# A nanobody against 5-hydroxyisourate hydrolase

## How the starting design sits

The starting design is a nanobody set against 5-hydroxyisourate hydrolase from Hyphomicrobiales. All structures here are computed, and the effect of each replacement is inferred from them rather than measured.

Target sequence: MAGLSTHVLDTSNGLPAPGLKIELWSGDGKNLLNEAVTNQDGRTDVPLLSADDASDGFYEIKFFAGDYLTGRGEEDAFYDVISIRFRFDTGRPHHHIPLLLSPFGYSTYRGS

Starting nanobody: EVQLVESGGGLVQAGGSLRLSCVASGITISNRTLAWYRQPPGNERDWVATILRRQTAYADSVKGRFTVSRDNAKNTLYLQMNSLEPEDTATYYCWDLSSRIWGQGTLVTVSS

Structure prediction before any mutation:
Amino acid sequence: MAGLSTHVLDTSNGLPAPGLKIELWSGDGKNLLNEAVTNQDGRTDVPLLSADDASDGFYEIKFFAGDYLTGRGEEDAFYDVISIRFRFDTGRPHHHIPLLLSPFGYSTYRGS
Amino acid sequence: EVQLVESGGGLVQAGGSLRLSCVASGITISNRTLAWYRQPPGNERDWVATILRRQTAYADSVKGRFTVSRDNAKNTLYLQMNSLEPEDTATYYCWDLSSRIWGQGTLVTVSS
């Protein structure tokens, strides 16, 4: 059962973004808690944070968007690392924080 | 300067195996995020596999057949390819995420 999950969609082609590196950090920025890479569906094979490991408080997801964009052929990618700080509430069954990514724009939101 | 040099490609019959090597210089590969990509003839470059500090991830088309690994003493990334299919025919590149350096590629041809 996932505590924290994500989904990366490449909106420039309407497809999932595979091979995109993700890091999960503690809210104070001091501890790397997990790292993953998106699979062919733009998801991670295991949760970024398991429900058993989650605490109330702030976390930060770092999406290595620049490396993804460069790896698929973009020269001089505009984005480097996209960081999302958010509050985790253990009272919810899970948190889903997707990224909609294009070369010059992104959106993120709390999904379901 | 950072250099990645792929080798181990060649002609192999369907069902066969090959091991690709990527020798790095100018960086130490331990704990780095490194990836394999491939470019089929006349097509775009596709993500194959990524190795992180403690995880690996694979494209769906190669799961269970390909294994990425590293030998820190030899500063070398490997891709073990088993049960090869004609669709695996491509030039294979290794990729260092943080330096954004590609190798020159090594050609794998799988005949039916």
């Amino acid at each position: 059962m996932a505590g924290l999950s994500t989904h990366v969609l490449d909106t420039s082609n309407g497809l999932p973004a595979p091979g995109l590196k993700i890091e999960l950090w503690s809210g104070d920025g001091k501890n790397l808690l997990n790292e993953a890479v998106t699979n062919q569906d733009g998801r991670t094979d295991v949760p970024l944070l398991s429900a058993d490991d989650a605490s109330d408080g702030f976390y930060e997801i770092k999406f290595f968007a620049g490396d993804y964009l460069t790896g698929r052929g973009e020269e001089d990618a505009f984005y480097d690392v996209i960081s999302i700080r958010f509050r985790f509430d253990t009272g919810r069954p899970h948190h889903h924080i997707p990224l909609l990514l294009s070369p010059f724009g992104y959106s993120t939101y709390r999904g379901s | 300067e950072v250099q990645l040099v792929e080798s181990g490609g060649g002609l192999v019959q369907a069902g066969g195996s090959l091991r690709l090597s990527c020798v790095a210089s100018g960086i130490t590969i331990s704990n780095r995020t490194l990836a394999w990509y491939r470019q089929p003839p006349g097509n775009e470059r596709d993500w194959v596999a990524t190795i992180l500090r403690r995880q690996t991830a694979y494209a769906d088309s190669v799961k269970g057949r390909f294994t990425v690994s590293r030998d820190n003493a030899k500063n070398t990334l490997y891709l073990q390819m088993n049960s090869l299919e004609p669709e695996d025919t491509a030039t294979y590149y290794c990729w260092d995420l943080s330096s954004r350096i590609w190798g020159q590629g090594t050609l794998v041809t799988v005949s039916s």

Residues are numbered sequentially along each chain, without an antibody numbering scheme.

The binder's CDR2 loop lies along the target strand from Glu35 to Val37, while Thr33 of CDR1 hydrogen-bonds to target Lys21. CDR3 meets the helical stretch from Gly66 to Gly71 and reaches Asp80. From the framework, Trp47 rests on target Pro18, Gly19 and Asn39, and Tyr37 and Trp102 cover Gly71.

Each design is compared with the reference, the best design up to that point.

## CDR2 and the target's strands

What happens with valine in place of Thr50, isoleucine in place of Leu52 and glutamine in place of Arg54? Binder Thr50 rests on target Val37, Leu52 lies against Lys21, Ala36 and Val37, and Arg54 grazes Glu35. Predicted binding is much weaker, and no reliable pose emerges. Branching near the backbone at position 52 may fit poorly, but the three effects cannot be separated.

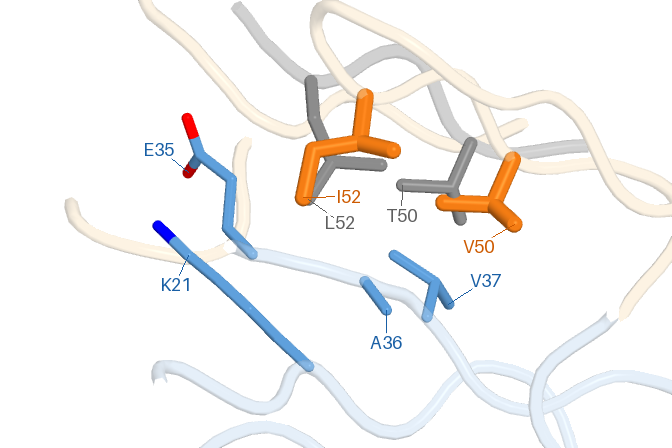
Isoleucine in place of Leu52 and valine in place of Thr50 near target Lys21, Glu35, Ala36 and Val37, with old side chains gray, new ones orange and target residues blue. Here and below, any dashes link polar atoms that lie close in one sampled model; the text follows the consensus of the predictions, so the two can differ.

How does the binder fare with methionine in place of Leu52, glycine in place of Arg54 and isoleucine in place of Leu97? The first two sites are those just described, and Leu97 in CDR3 touches target Lys21 and Asp67. This design comes out behind in the prediction. Met52 adds contact with target Glu35 and Ile97 with Phe64, but binder Arg100 stops packing against Asp67 and Thr70. That loss may outweigh the additions.

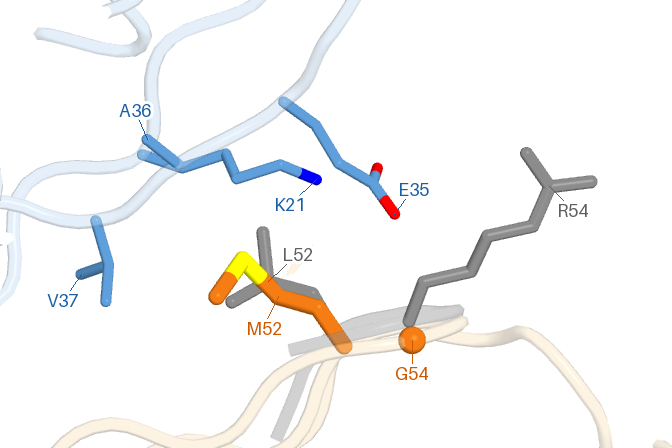
Methionine in place of Leu52 and glycine in place of Arg54, beside target Lys21 and Glu35 to Val37.

## Around the target's Lys21 and Asp67

What does tyrosine in place of Leu97 do? The leucine lies against target Lys21 and Asp67 but cannot hydrogen-bond through its side chain. The replacement is predicted to be helpful, and this design becomes the reference. Tyr97 keeps both contacts and adds a hydrogen bond to the backbone of target Gly19, although binder Leu52 loses touch with Lys21. A ring tipped with a hydroxyl probably suits a site that offers both a packing surface and an available backbone group.

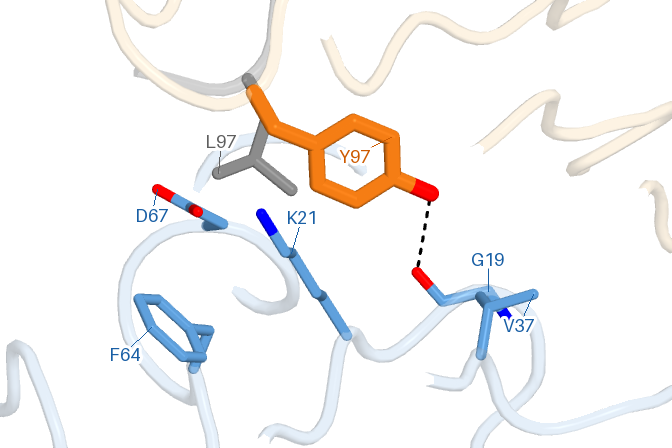
Tyrosine in place of Leu97, among target Gly19, Lys21, Val37, Phe64 and Asp67.

What follows from valine in place of Thr33, phenylalanine in place of Gln55 and leucine in place of Ala59? Binder Thr33 hydrogen-bonds to target Lys21, Gln55 does so to the backbone of Glu35, and Ala59 brushes Gln40. The result is a large predicted loss. Val33 still touches Lys21 and Leu59 settles against Gln40, but Phe55 hardly reaches Glu35. Both hydrogen bonds are gone, which suggests that nonpolar contact is a poor substitute for them.

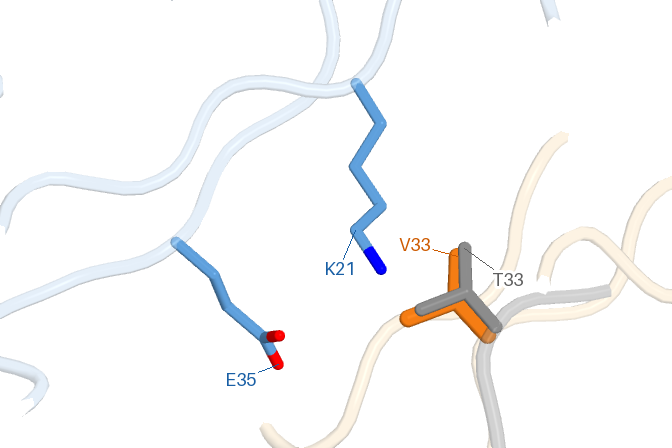
Valine in place of Thr33, with target Lys21 and Glu35.

Does glycine in place of Ser98 matter? This CDR3 serine has no consistent contact with the target. The design is predicted to bind better and takes over as the reference. Gly98 only skims target Asp67, so contacts do not explain the gain. Glycine allows unusual backbone angles and may ease the loop's shape between Tyr97 and Arg100.

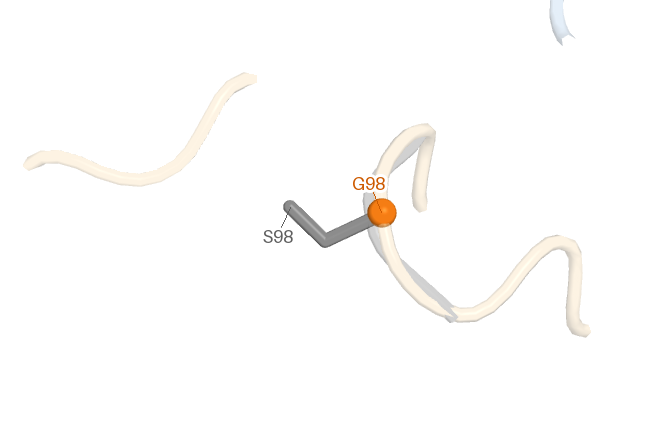
Glycine in place of Ser98, with no target residue near enough to be drawn.

What about lysine in place of Tyr97? The tyrosine bonds to the backbone of target Gly19 and lies against Lys21 and Asp67. Predicted binding is far weaker, with no dependable placement of the binder. Lysine might pair with Asp67, but it gives up the ring and probably brings a positive charge close to Lys21.

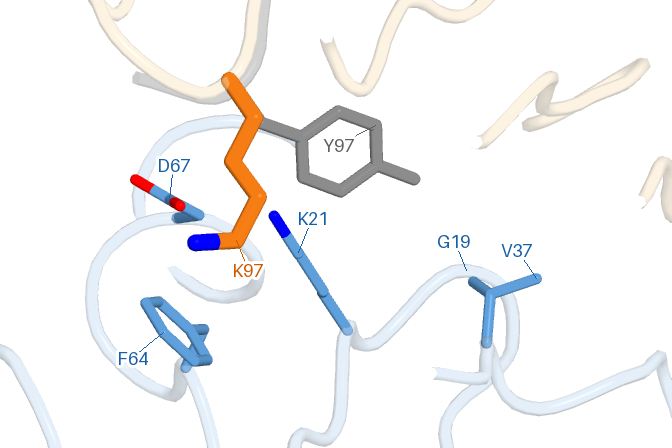
Lysine in place of Tyr97, overlaid on the reference pose near target Gly19, Lys21 and Asp67.

What is the effect of leucine in place of Arg100? Binder Arg100 lies along target Gly66, Asp67 and Thr70 and forms salt bridges with Asp67 and Asp80. The replacement is predicted to be very harmful, and the binder's position becomes uncertain. Leucine is shorter and uncharged, so it probably leaves both aspartates without their partner.

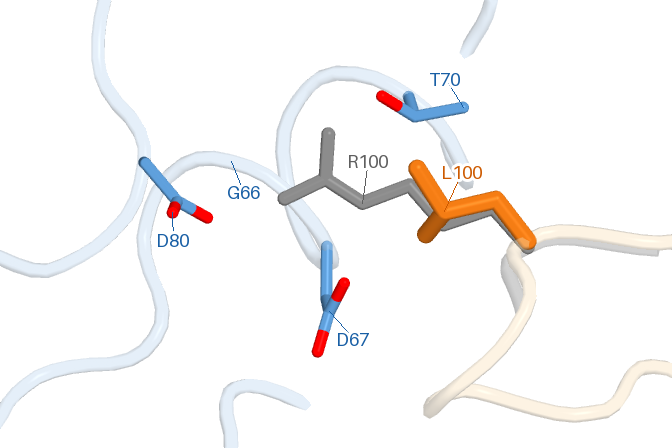
Leucine in place of Arg100, overlaid on the reference pose near target Gly66, Asp67, Thr70 and Asp80.

How does arginine in place of Tyr97 compare? Again the exchange removes the ring that touches target Lys21 and Asp67, along with its bond to Gly19. This design falls far behind in the prediction and has no reliable pose. Arginine has a flat, hydrogen-bonding tip, but like lysine it is positive. Since leucine and tyrosine both fit, the site appears to prefer a bulky, uncharged residue.

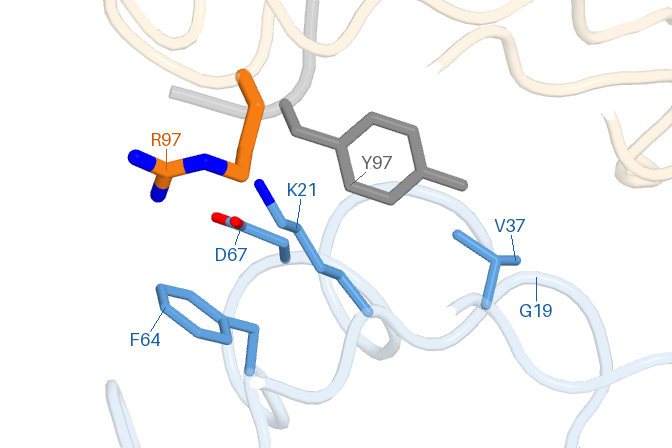
Arginine in place of Tyr97, with target Gly19, Lys21, Val37, Phe64 and Asp67.

## From Glu35 to Asp45, with CDR3 alongside

What comes of leucine in place of Ala57? This CDR2 alanine makes only glancing contact with target Val37 and Asp45. The predicted loss is large, and no convincing complex forms. Leucine's forked, nonpolar end may sit badly near Asp45, though there is no pose to confirm this.

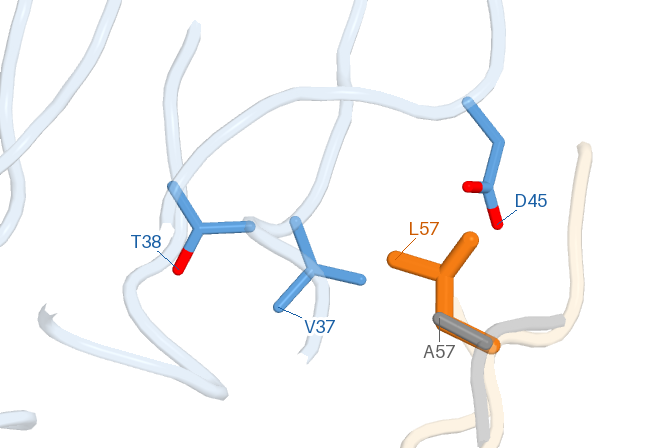
Leucine in place of Ala57, overlaid on the reference pose near target Val37, Thr38 and Asp45.

What happens with lysine in place of Arg53, phenylalanine in place of Gln55 and phenylalanine in place of Arg100? In the reference, binder Arg53 forms a salt bridge with target Glu35, Gln55 bonds to that residue's backbone and touches Ala36, and Arg100 pairs with Asp67 and Asp80. The design is predicted to bind much worse. It adopts a different pose, with Lys53 on target Asp67, Phe55 on Lys21 and Phe64, and Phe100 just reaching Asn13 and Leu15. Losing polar anchors in both loops probably lets the binder shift.

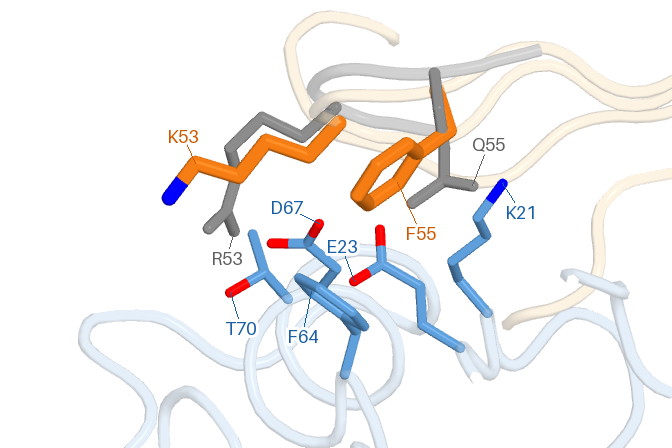
Phenylalanine in place of Gln55 and lysine in place of Arg53, with the reference binder overlaid on this design's pose, near target Lys21, Glu23, Phe64, Asp67 and Thr70.

How does a design fare with aspartate in place of Leu52, threonine in place of Arg53 and aspartate in place of Tyr97? Binder Leu52 covers target Glu35 to Val37, Arg53 pairs with Glu35, and Tyr97 touches Gly19, Lys21 and Asp67. Predicted binding is much weaker, and the pose is unresolved. The new aspartates could be repelled by Glu35 and Asp67, while threonine cannot keep the salt bridge. Any of these might contribute.

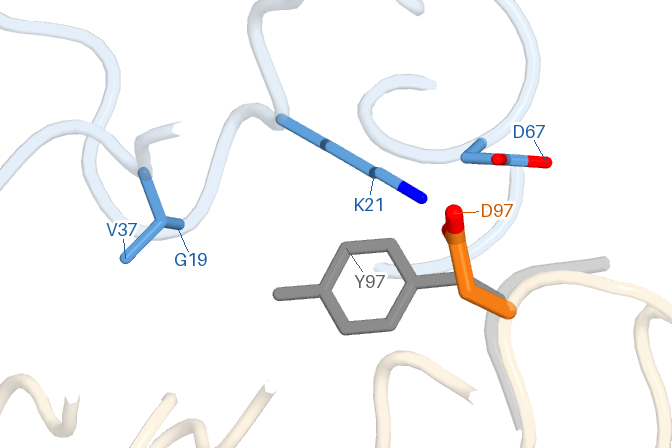
Aspartate in place of Tyr97, overlaid on the reference pose near target Gly19, Lys21, Val37 and Asp67.

What do glutamate in place of Arg54, lysine in place of Thr56 and valine in place of Ala57 do together? Binder Arg54 now has no regular target partner, Thr56 brushes target Asp45, and Ala57 brushes Val37 and Asp45. There is a predicted gain, and all three carry forward into the new reference. Val57 rests on target Asn39, while Glu54 and Lys56 make no lasting contact. Binder Leu52 also regains Lys21, and Asp60 gains a backbone hydrogen bond with Gln40. Valine may seat the loop better, but this design alone cannot assign the credit.

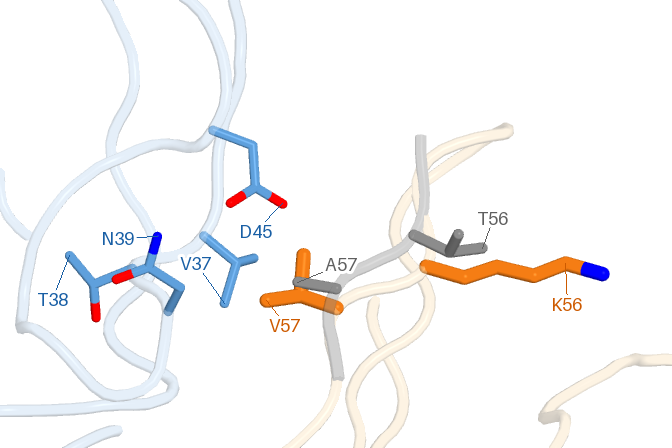
Valine in place of Ala57 and lysine in place of Thr56, near target Val37, Thr38, Asn39 and Asp45.

What about threonine in place of Leu52? The leucine spans target Lys21, Glu35, Ala36 and Val37. The replacement is predicted to be harmful. Thr52 scarcely reaches Val37, binder Thr33 loses its hydrogen bond to Lys21, and Arg53 no longer packs against Glu35. Threonine seems too short and polar to cover this patch and support its neighbours.

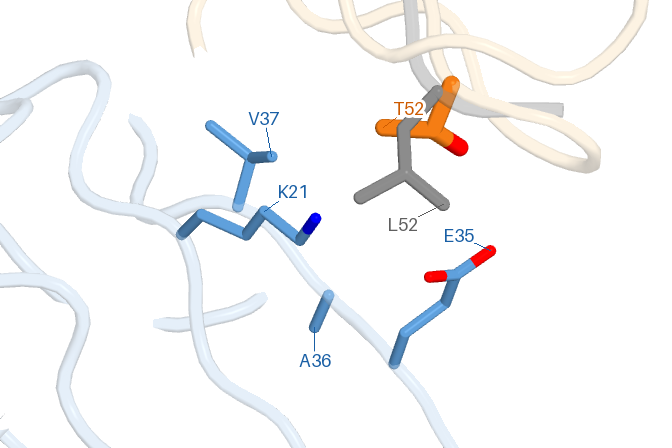
Threonine in place of Leu52, beside target Lys21, Glu35, Ala36 and Val37.

How does serine in place of Val57 turn out? The binder's valine sits against target Asn39. This design comes out far behind in the prediction. Ser57 only grazes target Val37 and Asp45, and binder Thr33 loses both its bond and its packing with Lys21. The smaller side chain probably leaves this end of CDR2 less well supported.

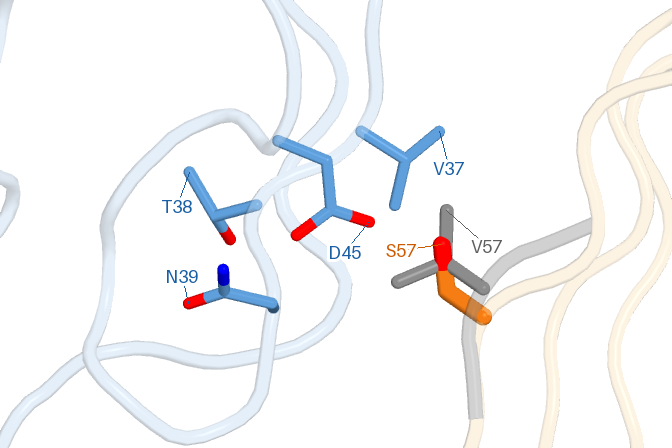
Serine in place of Val57, near target Val37, Thr38, Asn39 and Asp45.

What results from threonine in place of Val57, valine in place of Tyr97 and tyrosine in place of Arg100? Binder Val57 touches target Asn39, Tyr97 bonds to Gly19, and Arg100 pairs with Asp67 and Asp80. The design is predicted to bind far worse and lacks a trustworthy pose. Valine cannot reproduce the tyrosine's hydrogen bond, nor tyrosine the arginine's salt bridges. With both lost, little can be learned about Thr57.

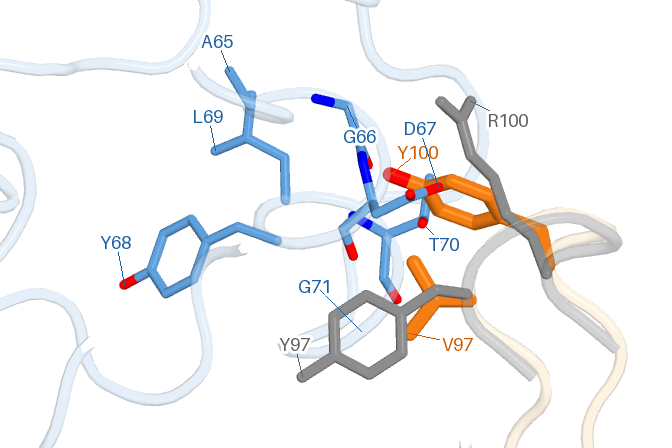
Tyrosine in place of Arg100 and valine in place of Tyr97, overlaid on the reference pose beside target Ala65 to Gly71.

What does glutamine in place of Val57 do? The valine's partner is again target Asn39. The replacement is predicted to be harmless, with about the same outcome, and the reference keeps valine. Gln57 lies along target Val37, Thr38 and Asn39 and hydrogen-bonds to Asp45 and the Val37 backbone. These additions may offset binder Thr33's loss of contact with Lys21, which also occurs with serine. Since glutamine fits, size alone cannot explain the earlier result with leucine.

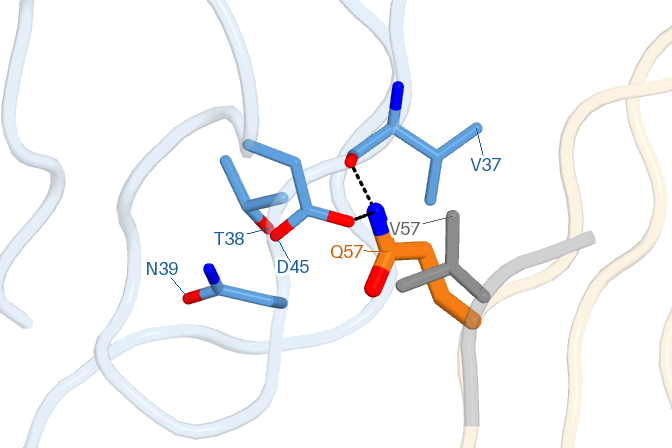
Glutamine in place of Val57, near target Val37, Thr38, Asn39 and Asp45.

## What this target wants

The best design overall carries Glu54, Lys56, Val57, Tyr97 and Gly98. It is predicted to bind far better than the starting design, and its interface is modelled with confidence.

Final nanobody: EVQLVESGGGLVQAGGSLRLSCVASGITISNRTLAWYRQPPGNERDWVATILREQKVYADSVKGRFTVSRDNAKNTLYLQMNSLEPEDTATYYCWDYGSRIWGQGTLVTVSS

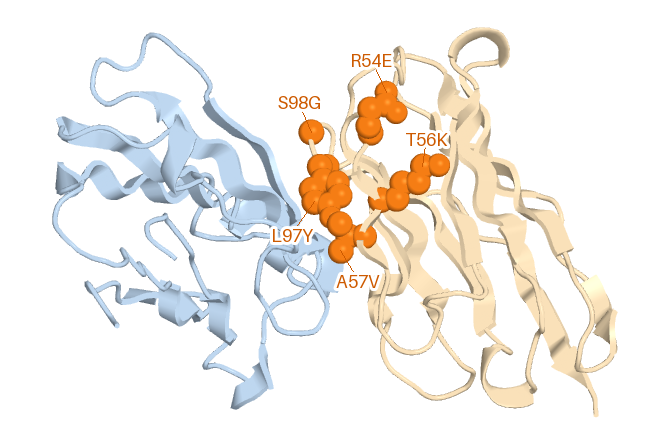
The final complex, with the target pale blue, the binder pale orange and side chains that differ from the start as orange spheres.

In the binder's CDR3, the predictions favor tyrosine at 97 to lie against target Lys21 and bond to Gly19, glycine at 98, and arginine at 100 to pair with Asp67 and Asp80. In CDR2, they favor leucine at 52 over the target strand and, at 57, valine against Asn39 or glutamine with its added hydrogen bonds.

They also support keeping the binder's polar Thr33, Arg53 and Gln55, which engage target Lys21 and Glu35, though these are changed only in combinations. Binder Tyr37, Trp47, Trp95 and Trp102 supply aromatic packing but remain untested.

The predictions argue against a positive charge at 97, losing the arginine at 100, a short polar residue at 52, and serine or leucine at 57.